# Design review: a helical minibinder for an IPExxxVDY family protein

Target, an IPExxxVDY family protein from Bacteroidota (possibly a single domain): MNKKNIKVDFEYDYDFLLVGICTPLKEYTLSYLLNKQLQTSLKRSQKDVAMTFDDGLEKGKFSQYEFWDEQFQNQWYLIANTCKVLCAEEIQNQGTIFDGHTQNRKKVKKLIPENANTDYFLQIHGIFTEEAKLNLLKKIKNLERIVSAHFITIAELKSKENLII

Starting binder, 66 residues: GKSKAEEIAELQAEVRALFEQVQALKLELHRLGKDPNGSGEVMAELRRVKAELKAKKARLVALLQQ

Co-folded model of the target and the binder:
């Protein structure tokens, strides 16, 4: 019986600050504006957040930007909540599709489906005072074309394991 | 021995490497699905590396406040 270790591990898995951002901006534009506003250097990561979906046949990659803040020893990630994946039906029927006359059909998948209206997550591994958190959120909200930005209570997410990156 | 500036630079590099190691171990633990047969060693290593990371960050903060 190992119940005491389970509680500690869950706390360590989710010890980051999470902001949900709703915006029509493309990820490269959002990262540029965030860098300017927050004095960060988010850059496109060499790898995406990869997921397979329930049937195992559908694989999605969610864009990731990253920045290590040497001054505060904080890791920042900007992660897209949306990706497009090939339909499982089209993957299984590749022979008929490859006759050169068919476009691949794609469907939209969410990294965190219970927050479907969120376009991007800003995930920050570091410790912030409450004042610093509020200032961060205010700066993000002041960007043009940001529809909304909110702190997310990670414990309430059913899909929170998908944020282990 | 080492100067204060050299110790700070070494600690900064160690903290970053330990953070990356923590992230890799968390991902491996998630991939294993918390199976007791495969995850116990990964969980133990994660605890050790997290403790080392905490200690090194604390030392770094102390040096930067001097």
């Amino acid at each position: 019986m190992n119940k005491k270790n389970i509680k500690v591990d869950f706390e360590y898995d989710y010890d980051f600050l999470l902001v949900g951002i709703c915006t029509p901006l493309k990820e490269y534009t959002l990262s540029y504006l965030l860098n300017k506003q927050l004095q960060t250097s988010l850059k496109r990561s060499q790898k995406d957040v990869a997921m397979t979906f329930d049937d195992g046949l559908e694989k999605g990659k969610f864009s990731q930007y990253e920045f290590w803040d040497e001054q505060f020893q904080n890791q920042w990630y900007l992660i897209a909540n949306t990706c497009k994946v090939l339909c499982a039906e089209e993957i299984q029927n590749q022979g008929t599709i490859f006759d050169g006359h068919t476009q691949n059909r794609k469907k939209v998948k969410k990294l965190i489906p219970e927050n479907a209206n969120t376009d991007y997550f800003l995930q920050i591994h570091g410790i912030f005072t409450e004042e610093a958190k509020l200032n961060l959120l205010k700066k993000i909200k002041n960007l043009e074309r940001i529809v909304s930005a909110h702190f997310i209570t990670i414990a309430e997410l059913k899909s929170k394991e998908n944020l282990i990156i | 021995g080492k100067s204060k500036a050299e110790e700070i630079a070494e600690l900064q590099a160690e903290v970053r490497a330990l953070f990356e190691q923590v992230q890799a171990l968390k991902l491996e633990l998630h991939r294993l699905g918390k199976d007791p047969n495969g995850s116990g060693e990964v969980m133990a290593e994660l605890r050790r590396v997290k403790a080392e990371l905490k200690a090194k960050k604390a030392r770094l903060v102390a040096l930067l406040q001097q």

The site combined target strands bearing Trp68, Gln73, Gln75 and His125 with loops around Tyr12, Glu70 and Ile164. The binder's first helix set Gln12 against target Glu70, and Val15, Arg16 and Phe19 against target Trp68, while its Lys26 formed a salt bridge with target Asp15. Its second helix reached target Asp9, Tyr12 and Gln73.

All structures and binding outcomes here were computed, not measured. Each design was built on the baseline, the best binder up to that point.

## 1. Gln12Leu + Lys50Leu

The predicted outcome of Gln12Leu + Lys50Leu was a large loss of binding. Binder Gln12 had rested against target Glu70, and binder Lys50 against target Tyr12. Leucine offers neither hydrogen bonds nor charge, which may have suited these polar surroundings poorly, but the variant could not be placed reliably enough to tell.

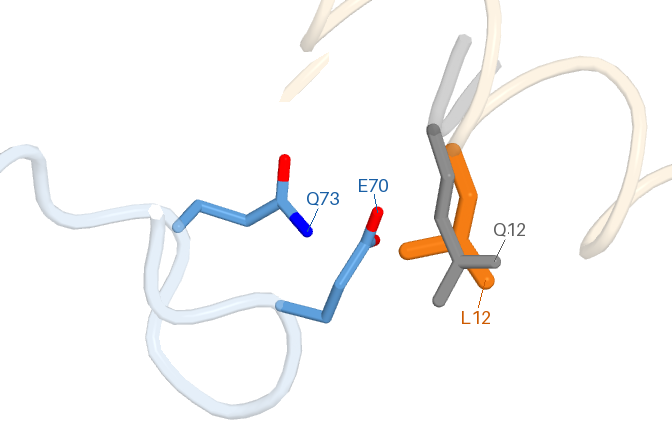
Gln12Leu near target Glu70 and Gln73, with the old side chain gray, the new one orange and target residues blue. Here and below, any dashes link polar atoms that lie close in one sampled model; the text goes by what most predictions agree on, which may be fewer bonds.

## 2. His30Tyr + Lys57Tyr

In the baseline, His30Tyr + Lys57Tyr appeared unfavorable to predicted binding. Binder Tyr30 kept histidine's contacts with target Glu161 and Ile164, hydrogen-bonded to Glu161 and reached Tyr12. Binder Tyr57 lay against target Gln73 and Ile127, where lysine had only grazed Gln73. Although binder Val15 left target Trp68, these mostly richer contacts did not explain the decline.

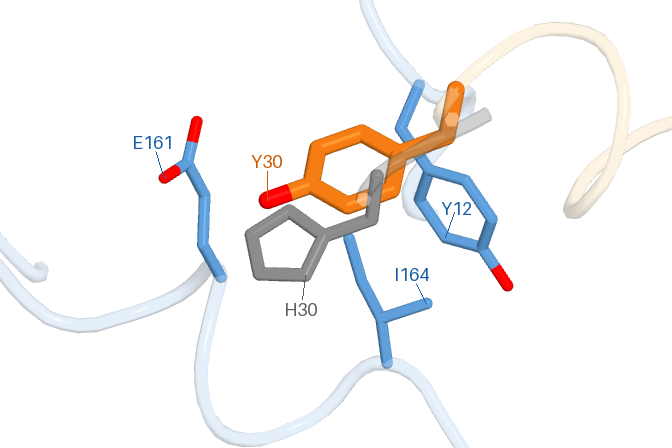
His30Tyr with target Tyr12, Glu161 and Ile164.

## 3. Arg16Val + Gln23Ser

With Arg16Val + Gln23Ser, the binder was predicted to grip the target far less well. Binder Arg16 had lain against target Trp68, while binder Gln23 had skimmed target Tyr77, His125 and Ile165. Both side chains became shorter, but no dependable binding arrangement emerged, leaving the cause open.

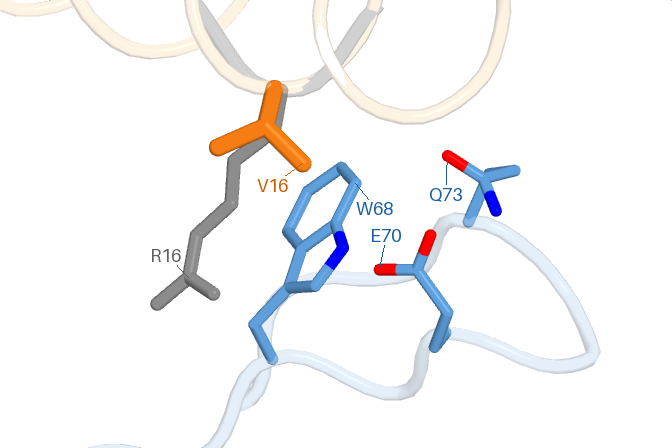
Arg16Val, laid onto the earlier design's pose, with target Trp68, Glu70 and Gln73.

## 4. Lys34Gln + Lys57Ile

Lys34Gln + Lys57Ile fell far short of the baseline in computed binding. Binder Lys34, in the loop, had only brushed target Phe10, and binder Lys57 had been similarly marginal at target Gln73. The variant's placement was uncertain. Losing positive charge near an acidic site may have mattered, though the old contacts gave little warning.

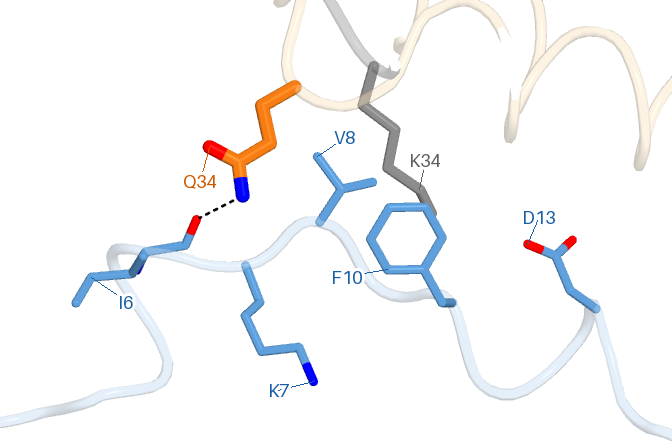
Lys34Gln with target Ile6, Lys7, Val8, Phe10 and Asp13.

## 5. Phe19Trp + Pro36Lys

The Phe19Trp + Pro36Lys variant was predicted to be far better able to bind, and it became the baseline. Binder Trp19 met the same target residues as phenylalanine, Trp68, Gln75 and His125, with a broader ring. Binder position 36 had no lasting target contact before or after.

The binder also settled differently. Its Gln12 traded contact with target Glu70 for Gln73 and a hydrogen bond to the Gln71 backbone, and its Arg16 formed a salt bridge with Glu70. The larger ring plausibly caused this, although replacing proline could also have altered the second helix.

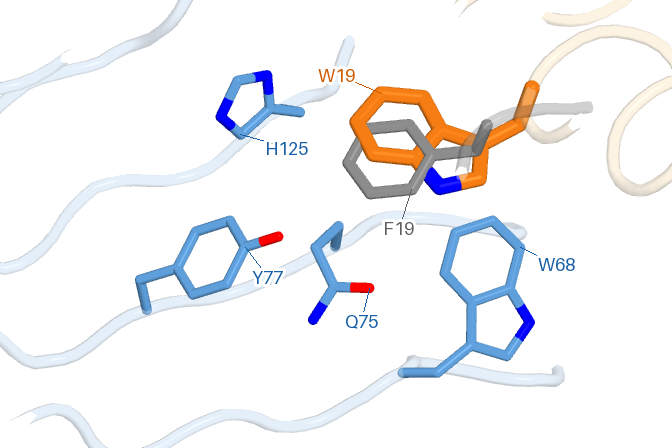
Phe19Trp with target Trp68, Gln75, Tyr77 and His125.

## 6. Lys26Arg + Lys54Glu

The computed result of Lys26Arg + Lys54Glu was a steep drop in binding. Where lysine had grazed target Asp13, binder Arg26 hydrogen-bonded to target Tyr12 and paired with Asp15. Binder Glu54 lost lysine's faint contact with target Ile127. The binder moved, breaking the links from its Gln12 and Arg16 to target Gln71 and Glu70, which may have outweighed the local gains.

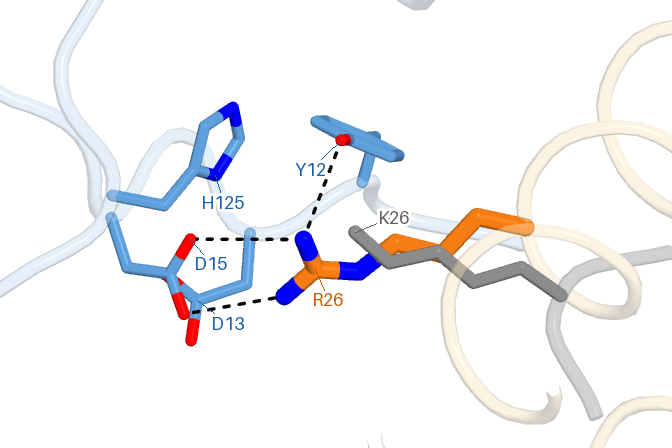
Lys26Arg with target Tyr12, Asp13, Asp15 and His125.

## 7. Arg16Ser + Arg47Pro

Arg16Ser + Arg47Pro seemed inconsequential for predicted binding, and the baseline stayed. Binder Ser16 gave up the salt bridge to target Glu70 and only skimmed Trp68 and Gln73. Binder Pro47 lost arginine's contact with target Tyr12. Neither arginine therefore looked essential here, even with proline, which usually disturbs helices, replacing one.

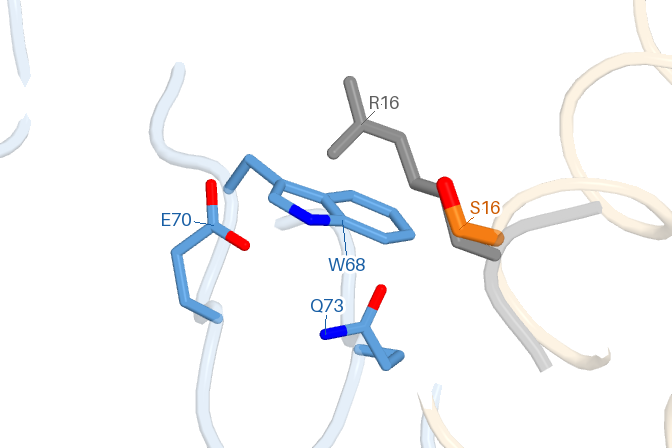
Arg16Ser with target Trp68, Glu70 and Gln73.

## 8. Gln12Met + Lys34Glu

Carrying Gln12Met + Lys34Glu, the binder held the target less well in the model. Binder Met12 stayed against target Gln73 but lacked the amide that had hydrogen-bonded to the Gln71 backbone. Binder Glu34 lost lysine's contact with target Val8 and merely brushed Lys7. Either the missing bond or the reversed charge could have contributed.

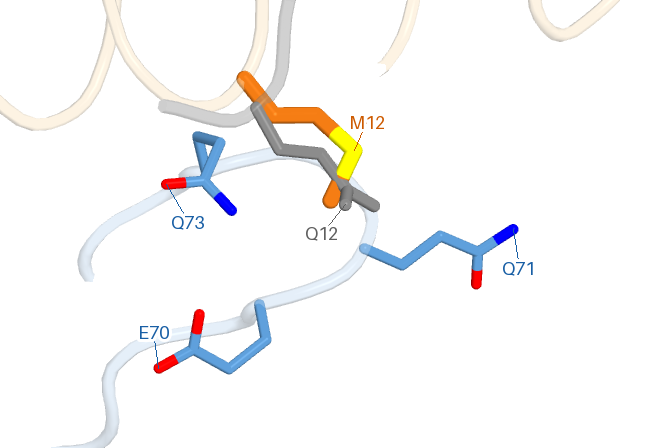
Gln12Met with target Glu70, Gln71 and Gln73.

## 9. Trp19Phe + Lys57Tyr

Trp19Phe + Lys57Tyr greatly underperformed the baseline in predicted binding. Binder Phe19 kept tryptophan's neighbors, but the binder moved and its Gln12 lost target Gln71 and Gln73. In this baseline, binder Lys57 had hydrogen-bonded to target Asn74 and the backbones of Gln73 and His125. Tyr57 only rested against Gln73 and Ile127, suggesting that a ring could not replace a flexible hydrogen-bond donor.

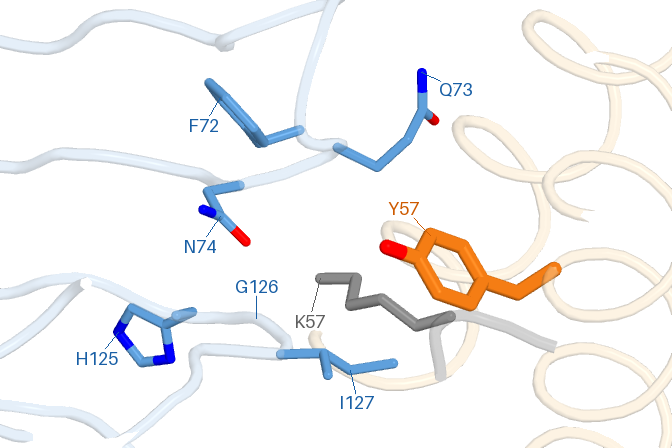
Lys57Tyr with target Phe72, Gln73, Asn74, His125, Gly126 and Ile127.

## 10. Gln12Arg + Val61Pro

The Gln12Arg + Val61Pro variant was expected to be much less able to bind. Binder Arg12 hydrogen-bonded to the backbone of target Glu70 instead of Gln71. Binder Pro61 lost valine's contact with target Phe72, and binder Leu64 left target Gln71 as the binder moved. Proline may have distorted the helix end that covered this loop.

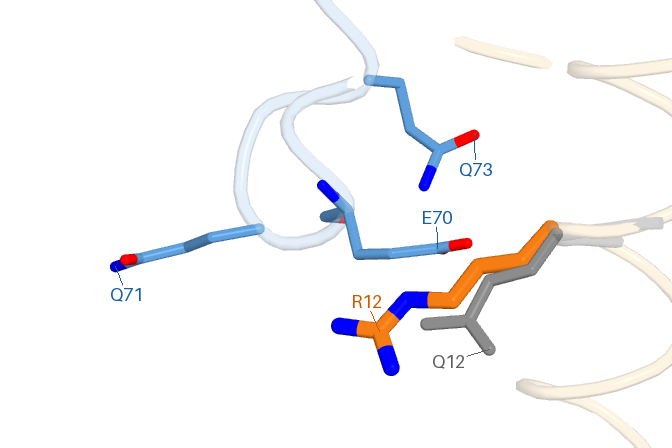
Gln12Arg, with the old binder laid onto the new pose, beside target Glu70, Gln71 and Gln73.

## 11. Trp19Phe + His30Tyr

Trp19Phe + His30Tyr brought a large predicted loss of binding. Binder Tyr30 reached target Tyr12, Glu161 and Ile164, where histidine had only grazed Lys7. Binder Phe19 again kept its neighbors, yet binder Gln12 lost its bond to target Gln71 and returned to Glu70, as in the starting design. This hinted that tryptophan set the binder's position, though Tyr30 could have shared the blame.

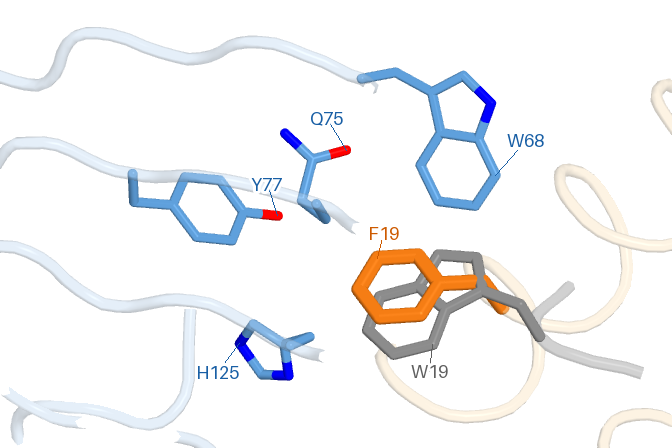
Trp19Phe with target Trp68, Gln75, Tyr77 and His125.

## 12. Gln12Glu + Arg47Gln

In the model, Gln12Glu + Arg47Gln appeared strongly unfavorable to binding. Binder Glu12 lost the hydrogen bond to target Gln71 and brought a negative charge close to target Glu70. Binder Gln47 lost target Tyr12, and in the altered placement binder Lys57 released the backbone of target His125. Since design 7 had tolerated losing Arg47, repulsion at position 12 was the likelier cause.

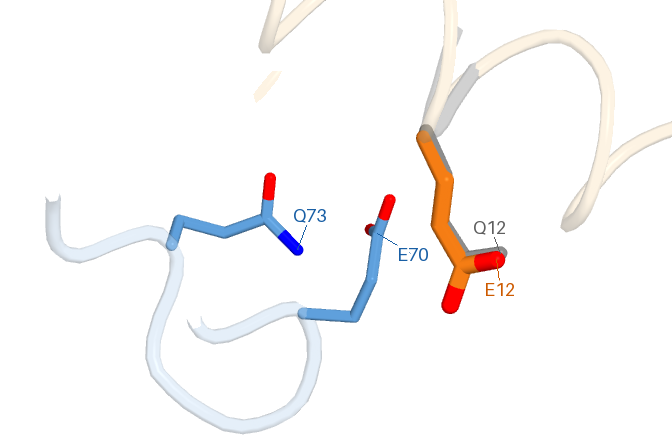
Gln12Glu, with the old binder laid onto the new pose, beside target Glu70 and Gln73.

## 13. Lys57Arg + Leu64Tyr

With Lys57Arg + Leu64Tyr, the binder was predicted to grip the target better, and this became the baseline. Binder Arg57 kept lysine's hydrogen bonds to target Gln73, Asn74 and His125, and lay against Gly126 as well as Ile127. Binder Tyr64 retained leucine's contacts with target Gln71 and Phe72 and added a hydrogen bond to the Gln71 backbone. Farther off, binder Lys26 and His30 engaged target Ile164. Both changes extended existing interactions, and their shares could not be separated.

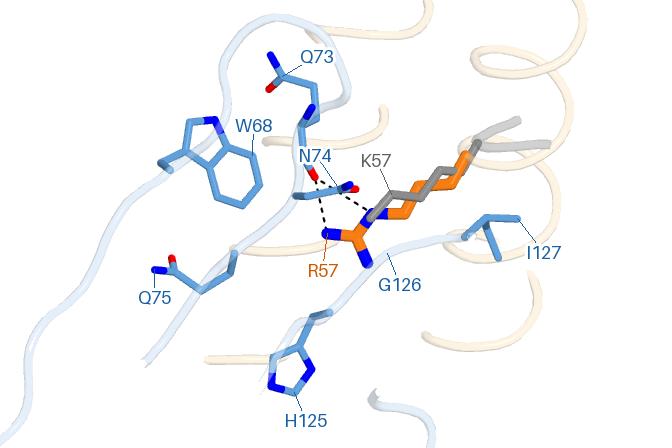
Lys57Arg with target Trp68, Gln73, Asn74, Gln75, His125, Gly126 and Ile127.

## 14. Trp19Phe + Arg57Tyr

Trp19Phe + Arg57Tyr trailed the baseline widely in computed binding. Binder Tyr57 touched target Gln73 and Ile127 without any of arginine's hydrogen bonds. Binder Phe19 stayed beside target Trp68, but the binder slid, loosening its hold on target Gln71 and Ile164. As in design 9, the smaller ring and the lost donor were both plausible causes.

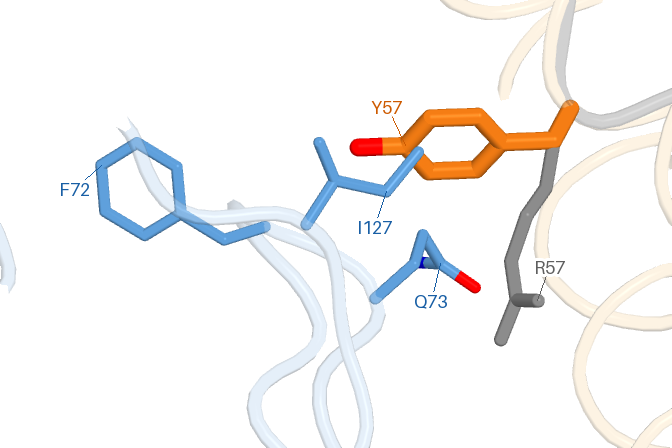
Arg57Tyr, with the old binder laid onto the new pose, beside target Phe72, Gln73 and Ile127.

## 15. Arg16Met + Arg57Thr

The Arg16Met + Arg57Thr variant was predicted to be far less able to bind. No trustworthy complex was obtained. Binder Met16 could not form arginine's salt bridge to target Glu70, but design 7 had managed without it. Suspicion fell more on binder Thr57, probably too short to reach target Asn74 and the neighboring backbone.

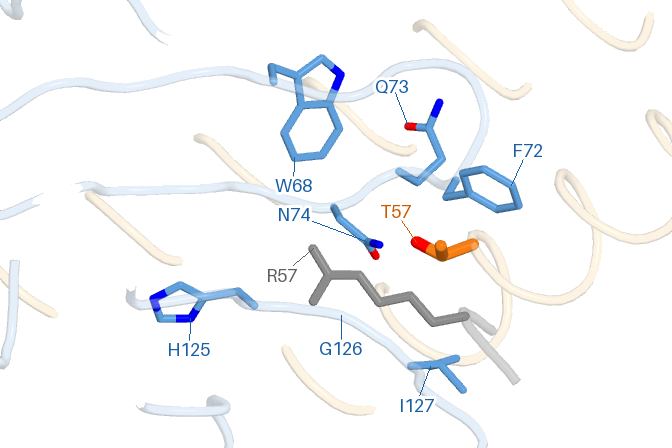
Arg57Thr with target Trp68, Phe72, Gln73, Asn74, His125, Gly126 and Ile127.

## 16. Met43Ala + Arg57Leu

The modelled outcome of Met43Ala + Arg57Leu was a large loss of binding. Binder Ala43 gave up methionine's contacts with target Phe10, Glu11 and Tyr12. Binder Leu57 touched only target Gln73 and could donate no side-chain hydrogen bonds. The binder moved, probably because its second helix had lost support in both places.

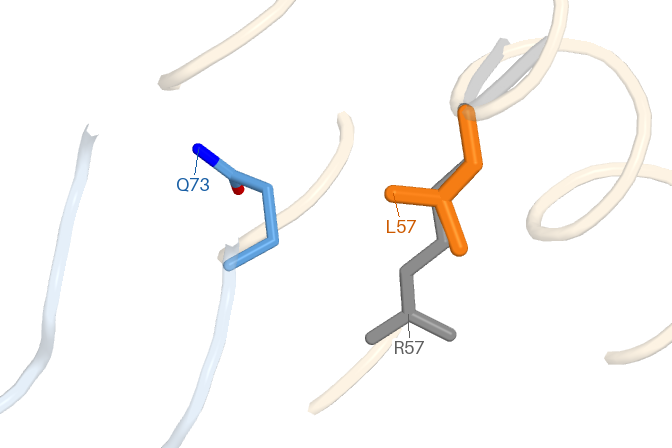
Arg57Leu, with the old binder laid onto the new pose, beside target Gln73.

## The best design

Design 13 was the best overall, carrying Phe19Trp + Pro36Lys + Lys57Arg + Leu64Tyr. Its interface was confidently modelled, and its predicted binding far exceeded that of the starting binder.

Final binder: GKSKAEEIAELQAEVRALWEQVQALKLELHRLGKDKNGSGEVMAELRRVKAELKAKRARLVALYQQ

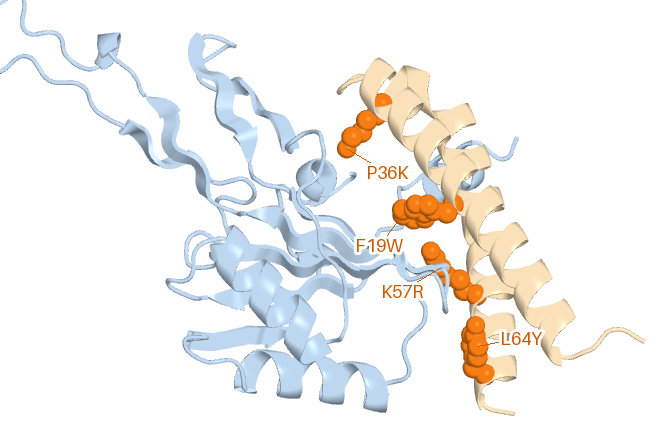
The whole final complex, with the target pale blue, the binder pale orange and side chains that differ from the start as orange spheres.

## What this target wants

The predictions favored a broad aromatic at binder position 19, with tryptophan against target Trp68, Gln75 and His125. At position 57 they favored a long, positive hydrogen-bond donor, arginine or lysine, reaching target Asn74 and the Gln73 and His125 backbones. The target's Glu70–Gln73 loop was best served by binder Gln12 and Tyr64 hydrogen-bonding to its backbone, with Leu60 and Val61 covering its Phe72. Across the site, binder Met43, Leu29 and Leu46 surrounded target Tyr12, and binder Lys50 paired with target Asp15. Binder Arg16 and Arg47 looked replaceable in one design.

The predictions argued against returning binder position 19 to phenylalanine, placing tyrosine or a short or aliphatic residue at 57, and replacing Gln12, particularly with an acid beside target Glu70. Proline at 61, alanine at 43 and tyrosine at 30 also appeared only in designs predicted to bind less well. Because changes always came in pairs, each preference remained an inference.